The starting design is a 121-residue nanobody (VHH) modelled with all three CDR loops against a NUDIX hydrolase domain-like protein from Mucorales, or possibly one domain of that protein. The structures and outcomes described here are all computed, and none is an experimental measurement.

Target sequence: EYGLTAREGRANNTVDENGIRQVAGCLPIDPINHRFLLITSTSDKNVWVIPKGGWEQDETVRQAAMRETWEEAGVKGPLTRHIGTFVEKAREGGIRAHHWIYEMEIREVAQRFPEEHKRERRW

Starting nanobody: EVQLVESGGGLVQAGGFLRLSCELRGSTDSGDTIAWFRQAPGKEREFVAGMFLITFYAEFVKGRFTISRDNAKSTVYLQMSSLKPEDTAIYFCARRSGLAVAYRAENFDYWGRGTQVTVSS

The predicted pose of the binder on its target:
């Protein structure tokens, strides 16, 4: 259990017509040095993930992708394309979430950011 | 139920080529990370290559192996070139939920049975 039960996310998170949670995130790209930015998973420091999180009702999916990327990875920049929408399946075969993943061209890398104390960044 | 089936292993001479296949049976989930590991006799499994939105490789692989995916066939490939005798091992494909770079065996929850690759000198 990883600390998600105290959040107001269900009331504020976007779901589709079948009640499936919508998640947005980015693959942040440094096109000059030809590298990607990843962050540590909060559940396993040996796993590196793209920044992503719940799409909230008061924002567009693109806004959610950018917000989560700022909060978790401390980078900003324009979204250059929609890479795809990916299905997260439950172990028993149902669909747990849809993941809207965008490519972000990194324009700014902050030294301080919201989740800096629980995330490491890796290129 | 997710099932991984490897094929394409065999005996090959040093300097040769081999392409391993990992067929993803059952529920395919484009949000998964797929990786290849190998295990030589008497050694622990070691990470070789993986992919989700990007590809990532172990340092010893650099430039010799390429991981790719054919979504129409639900198959992930490991194209091996410039093979060396030290590449001899049983090669496993593995899957985990989530879009991630992961390179430790304990980070993966579904495993194939493995396919033997033997590189003769």
């Amino acid at each position: 259990e990883y600390g998600l039960t105290a959040r107001e996310g269900r009331a504020n998170n976007t779901v589709d017509e079948n009640g499936i949670r919508q998640v947005a995130g980015c693959l942040p790209i440094d096109p000059i040095n030809h590298r990607f930015l990843l962050i540590t998973s909060t559940s396993d420091k040996n796993v590196w993930v793209i920044p992503k999180g719940g799409w909230e009702q008061d924002e567009t999916v693109r806004q959610a992708a950018m917000r989560e990327t700022w909060e978790e990875a401390g980078v900003k920049g324009p979204l250059t394309r929609h890479i795809g929408t990916f299905v997260e399946k439950a172990r028993e075969g149902g669909i747990r979430a849809h993941h809207w993943i965008y490519e972000m061209e990194i324009r700014e890398v902050a030294q301080r950011f919201p989740e800096e104390h629980k995330r490491e960044r890796r290129w | 139920e997710v099932q991984l089936v490897e094929s394409g292993g065999g005996l090959v001479q040093a300097g040769g080529f081999l392409r391993l296949s990992c067929e993803l049976r059952g529920s395919t989930d484009s949000g998964d990370t797929i990786a290849w590991f190998r295990q030589a006799p008497g050694k622990e499994r070691e990470f070789v290559a993986g992919m989700f939105l990007i590809t990532f490789y172990a340092e010893f692989v650099k430039g010799r192996f390429t991981i790719s995916r054919d979504n129409a066939k639900s198959t992930v490939y490991l194209q091996m070139s410039s093979l060396k005798p030290e590449d001899t091992a049983i090669y496993f494909c593995a899957r985990r939920s989530g879009l991630a770079v992961a390179y430790r065996a304990e980070n993966f929850d579904y495993w194939g049975r493995g396919t033997q690759v033997t590189v003769s000198s």

Residues are numbered sequentially along each chain, without an antibody numbering scheme. In CDR1, Ser27 and Asp29 meet target Lys89, and Ser30 rests on target Phe86. In CDR2, Phe52, Leu53 and Ile54 cover a hydrophobic patch formed by target Leu27, Phe36, Ile50 and Phe86. In CDR3, Leu99 touches target Ile101, while Val101, Arg104 and Asn107 follow the target loop from Asp44 to Trp48. Every edit is to the nanobody, and each mutant is compared with the parent sequence, the best design up to that point.

The first mutant, p.Ser30Thr, adds a methyl group to the CDR1 serine lying against target Phe86. Predicted binding is reduced. The mutant has no reliable modelled pose, so its contacts are unknown. A branched side chain may be awkward so close to the target strand, but that is conjecture.

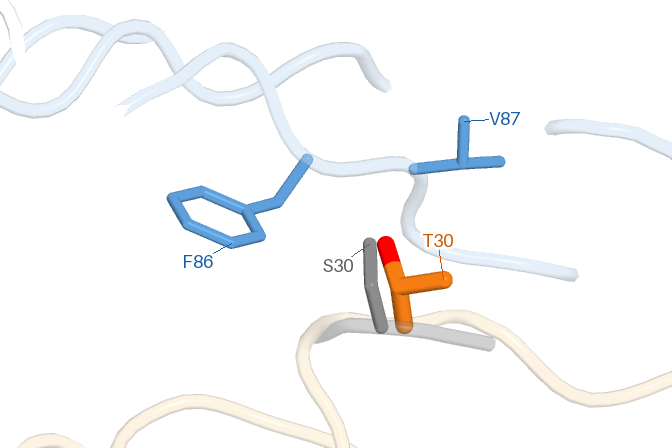
The p.Ser30Thr mutant is laid onto the parent pose near target Phe86 and Val87, with the old side chain gray, the new one orange and target residues blue. The close-ups each come from a single predicted structure, whose polar contacts are dashed; only those that persist from model to model count as bonds in the text.

The edit p.Val101Arg places a long, charged side chain in CDR3, where valine touches target Leu38 and forms a backbone hydrogen bond with target Trp48. This mutant comes out behind in the prediction. Its placement is too uncertain to suggest a cause, and the result speaks only for arginine in this parent sequence.

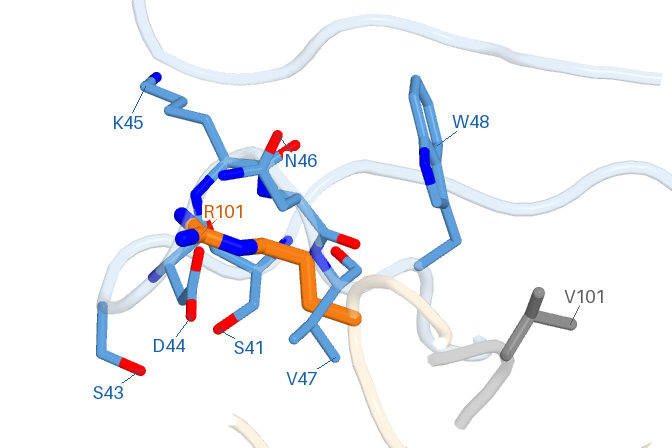
The p.Val101Arg mutant is laid onto the parent pose beside target Ser41, Ser43 and Asp44 through Trp48.

In p.Gly31Phe/p.Phe108Tyr, the CDR1 glycine only grazes target Phe86 and Val87, and Phe108 has no lasting target contact. Predicted affinity is much higher, and the mutant becomes the parent sequence. Phe31 lies against target Phe86, Glu88 and His99, while Tyr108 makes no consistent contact and Ser27 loses its hydrogen bond to target Lys89. An aromatic ring covering surface that glycine left bare is a plausible explanation, although the two edits are not tested separately.

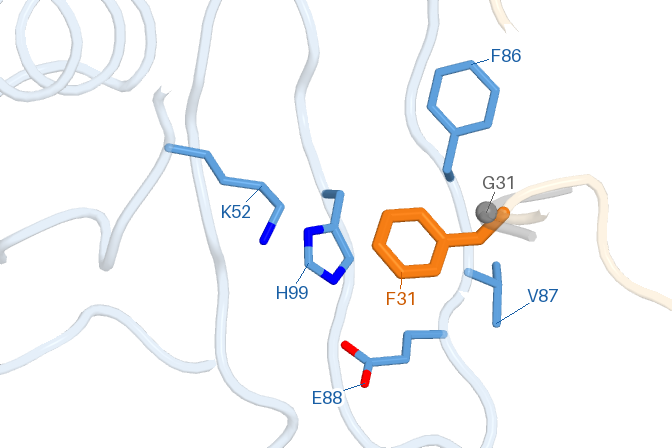
The p.Gly31Phe edit is shown with target Lys52, Phe86, Val87, Glu88 and His99.

Two CDR3 positions change in p.Leu99Ile/p.Asn107Ser. In the current parent sequence, Leu99 brushes target Trp48, Val49 and Ile50, and Asn107 hydrogen-bonds to target Asp44. The predicted effect is negative. Ile99 presses against target Ile50, and the shorter Ser107 loses the hydrogen bond, keeping only faint contact with target Asp44 and Val47. This mutant alone cannot show which edit is responsible.

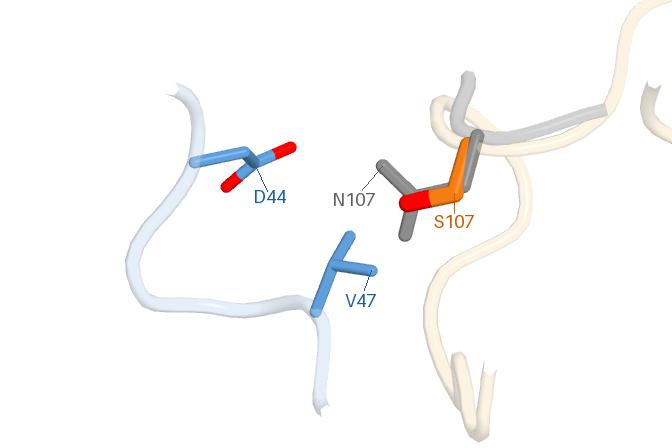
The p.Asn107Ser edit is shown with target Asp44 and Val47.

With p.Ala100Trp, the largest side chain replaces an alanine that lightly touches target Val47, Trp48 and Val49. Predicted affinity is much lower. The indole ring does reach target Val47 and Val49, so new hydrophobic contact is no guarantee of progress. Its bulk may disturb the way CDR3 lies along this loop.

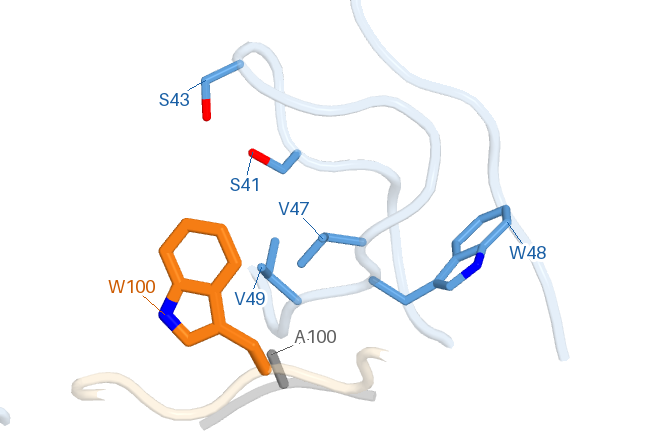
The p.Ala100Trp edit is shown with target Ser41, Ser43, Val47, Trp48 and Val49.

The single edit p.Leu99Val shortens the leucine that skims target Trp48, Val49 and Ile50. Predicted binding is reduced. Val99 sits against target Ile50, as Ile99 does, and the loss comes despite gains in CDR1, where Asp29 meets target Glu88 and Ser30 hydrogen-bonds to the backbone of target Val87. Valine and isoleucine both branch at the beta carbon, which may suit this part of CDR3 less well than the shape of leucine.

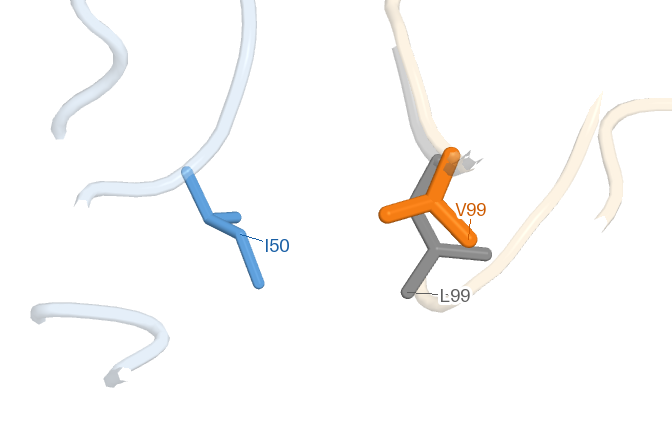
The p.Leu99Val edit is shown with target Ile50.

In CDR2, p.Phe52Met exchanges a rigid ring, now only marginally in contact with target Ile50, for a flexible hydrophobic chain. The mutant comes out ahead in the prediction and is the new parent sequence. Met52 makes equally light contact, but neighbouring Leu53 now rests on target Ile50, and Ser27 regains its hydrogen bond to target Lys89. The benefit may be indirect, with the slimmer methionine letting its neighbour settle.

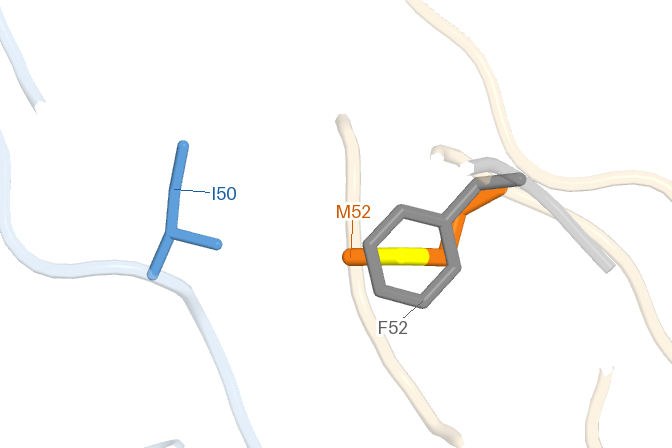
The p.Phe52Met edit is shown with target Ile50.

The edit p.Ser27Val removes the hydroxyl that bonds to target Lys89. Predicted binding is essentially unchanged, and the parent sequence stays. Val27 has no persistent target contact. The backbone-mediated bonds from Thr28 and Asp29 to target Lys89 also go, but the Thr28 side chain forms one instead, which suggests that this lysine can switch partners at little cost.

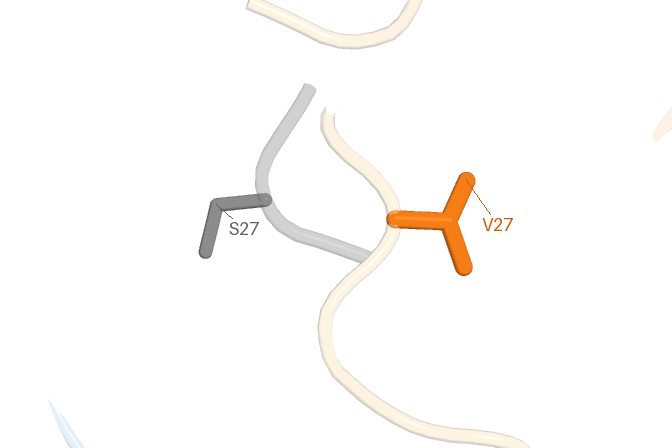
The p.Ser27Val edit is shown with the parent nanobody laid onto the new pose, and no target residue is close enough to be drawn.

Next, p.Ile54Pro alters the CDR2 residue resting on target Phe36. Predicted affinity is lower. Proline still touches that ring, but Leu53 loses its contact with target Ile50, and the Thr28 backbone loses its bond to target Lys89. Proline restricts backbone geometry and may pull CDR2 out of its favoured shape.

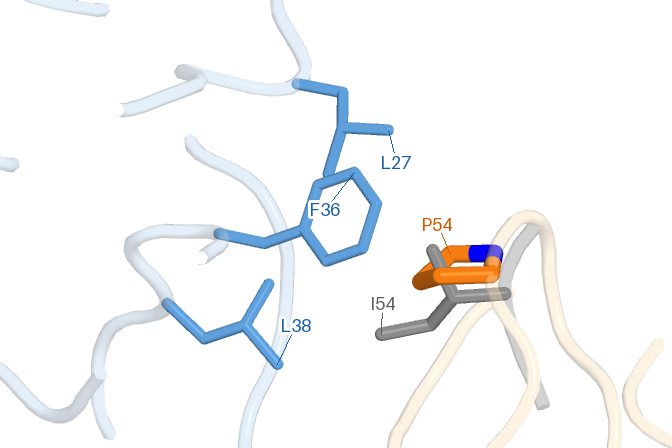
The p.Ile54Pro edit is shown with target Leu27, Phe36 and Leu38.

In p.Arg104Asn, a short neutral amide replaces the CDR3 arginine lying against target Asn46. The prediction puts this mutant about level with the parent sequence, which is retained. Asn104 hardly reaches target Asn46, so neither the close contact nor the positive charge appears to contribute much.

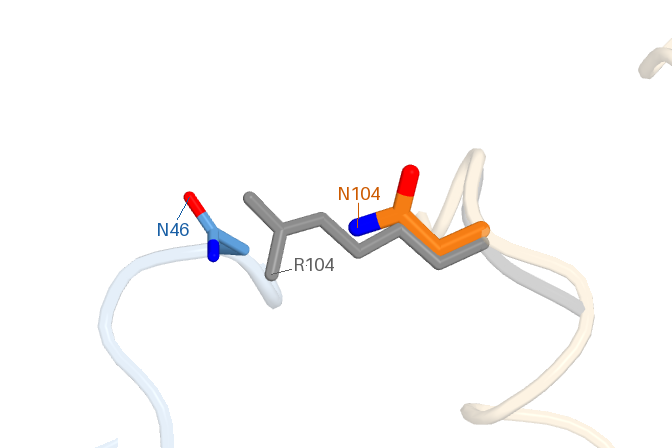
The p.Arg104Asn edit is shown with target Asn46.

The mutant p.Phe31Tyr/p.Leu99Ile/p.Val101Pro changes two loops at once. Phe31 contacts target Phe86, Glu88 and His99, Leu99 grazes target Val49, and Val101 touches target Leu38 while bonding to the backbone of target Trp48. The predicted effect is strongly negative, and no dependable pose emerges. Proline lacks an amide hydrogen and could break the backbone pairing, tyrosine could put a hydroxyl where there is no room, and isoleucine repeats the beta branching. These possibilities cannot be separated.

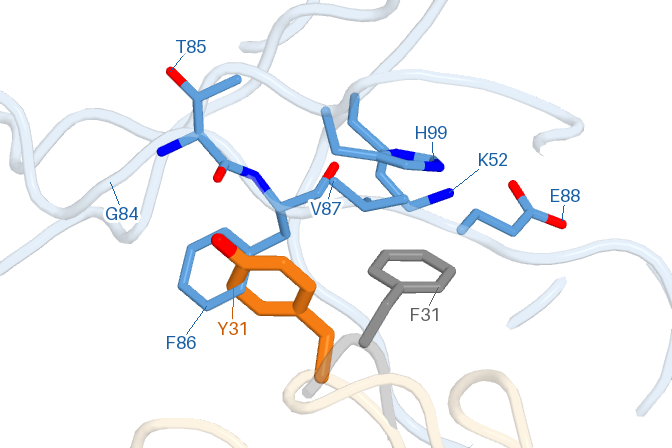
The p.Phe31Tyr edit is shown with the mutant laid onto the parent pose, near target Lys52, Phe86, Glu88 and His99.

Now p.Asn107Ser is made alone, at the asparagine that hydrogen-bonds to target Asp44. Predicted binding is about the same, and the edit is not carried forward. Serine again loses the bond and only brushes target Asp44 and Val47. The bond therefore looks dispensable, which points to p.Leu99Ile as the likelier problem in the earlier pair, although the parent sequence has changed since then.

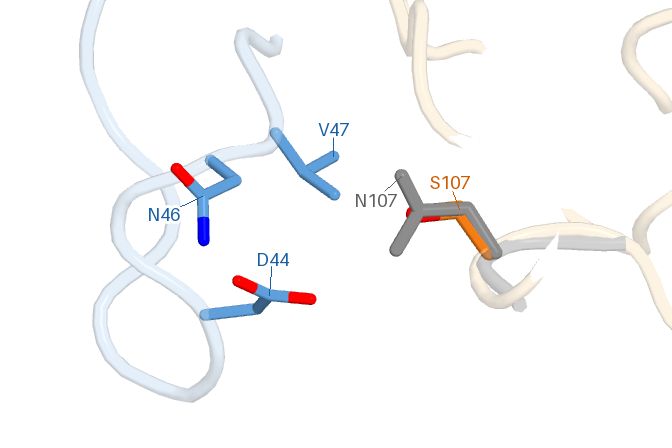
The p.Asn107Ser edit is shown with target Asp44, Asn46 and Val47.

The edit p.Asp29Glu lengthens an acidic CDR1 residue that touches target Val87 and Lys89 and bonds to the backbone of that lysine. Predicted affinity scarcely moves, so the parent sequence stands. Glu29 keeps only its contact with target Lys89. Bonds to the lysine from Ser27 and the Thr28 backbone give way to one from the Thr28 side chain, again suggesting an adaptable polar network.

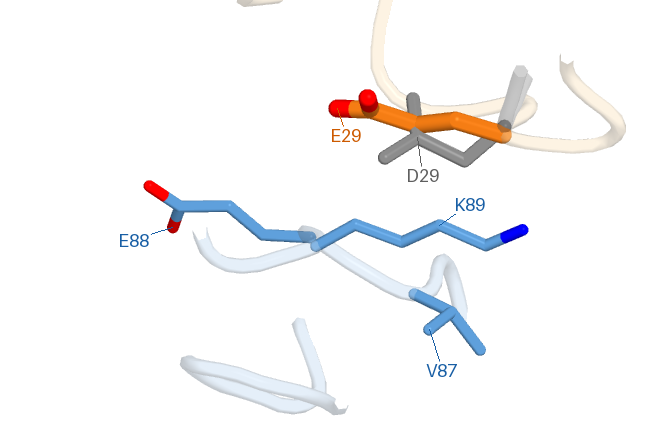
The p.Asp29Glu edit is shown with target Val87, Glu88 and Lys89.

The edit p.Val101Arg returns in a parent sequence that now carries Phe31, Met52 and Tyr108. Valine still touches target Leu38 and pairs with the backbone of target Trp48. This time predicted binding is improved, and the mutant becomes the parent sequence. Arg101 preserves both interactions and adds a hydrogen bond to the backbone of target Trp123. Its hydrocarbon stem can stand in for valine while its polar tip reaches farther. Because the same edit fares worse in the starting design, the gain probably depends on the intervening edits, which may steady the pose.

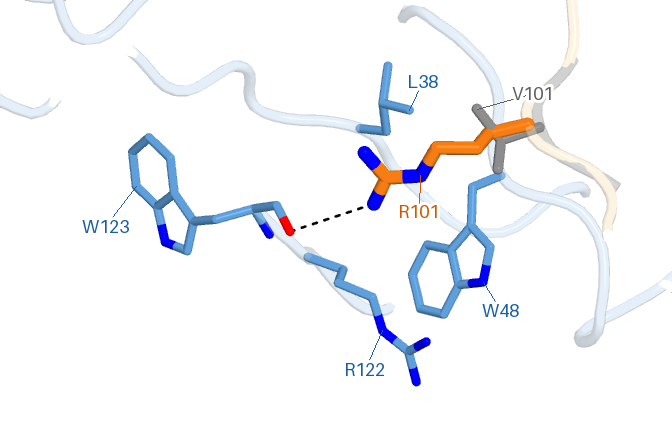
The p.Val101Arg edit is shown with target Leu38, Trp48, Arg122 and Trp123.

In p.Asp32Tyr/p.Tyr103Lys/p.Asn107Gly, neither Asp32 nor Tyr103 has a stable target contact, while Asn107 bonds to target Asp44. The predicted effect is positive, and all three edits are kept. None of the new residues touches the target consistently. In CDR1, Ser30 gains hydrogen bonds to the backbone of target Val87, and a Thr28 side-chain bond to target Lys89 replaces the backbone-mediated bonds from Thr28 and Asp29. The loops may have resettled, but the contacts do not clearly explain the gain, and no single edit can be credited.

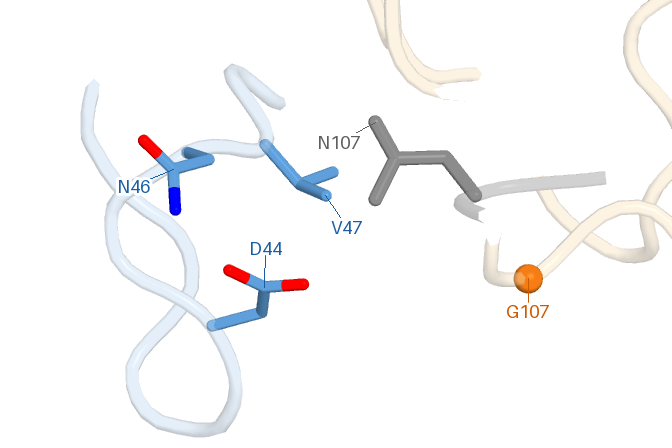
The p.Asn107Gly edit is shown with target Asp44, Asn46 and Val47.

This mutant is the best design overall, with a confidently modelled interface and much higher predicted affinity than the starting design. It carries p.Gly31Phe/p.Asp32Tyr/p.Phe52Met/p.Val101Arg/p.Tyr103Lys/p.Asn107Gly/p.Phe108Tyr.

Final nanobody: EVQLVESGGGLVQAGGFLRLSCELRGSTDSFYTIAWFRQAPGKEREFVAGMMLITFYAEFVKGRFTISRDNAKSTVYLQMSSLKPEDTAIYFCARRSGLARAKRAEGYDYWGRGTQVTVSS

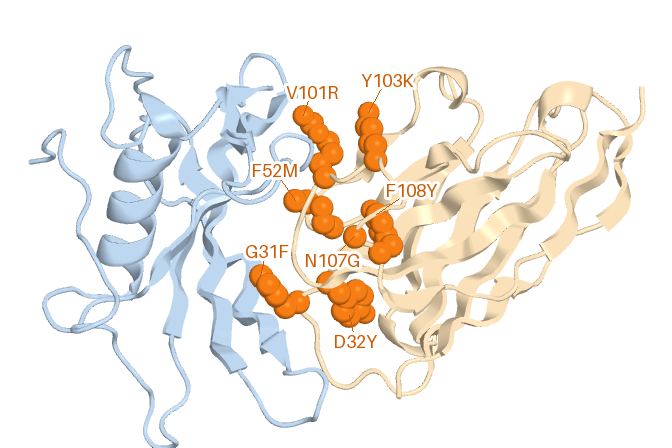
The whole final complex is shown with the target pale blue, the nanobody pale orange and the side chains that differ from the start as orange spheres.

The predictions favor a binder that pairs its backbone with this target at two places and surrounds those bonds with hydrophobic contact. At the strand containing target Phe86 and Val87, they favor a small serine at nanobody position 30 and phenylalanine at 31, reaching target Lys52, Phe86, Glu88 and His99. In CDR2, they favor flexible methionine at 52 beside aliphatic Leu53 and Ile54, which cover target Leu27, Phe36, Ile50 and Phe86. In CDR3, they favor leucine at 99, a small residue at 100, and a residue at 101 that touches target Leu38 and pairs with the backbone of target Trp48. Arginine serves there in the later background, although in the final model it lies near the like charge of target Arg122 and its bond to target Trp123 is no longer evident.

The polar contacts from nanobody positions 27, 29, 104 and 107 appear negotiable. The predictions disfavor beta branching at 30 and 99, tryptophan at 100 and proline at 54, with proline at 101 and tyrosine at 31 suspect only from a combined mutant.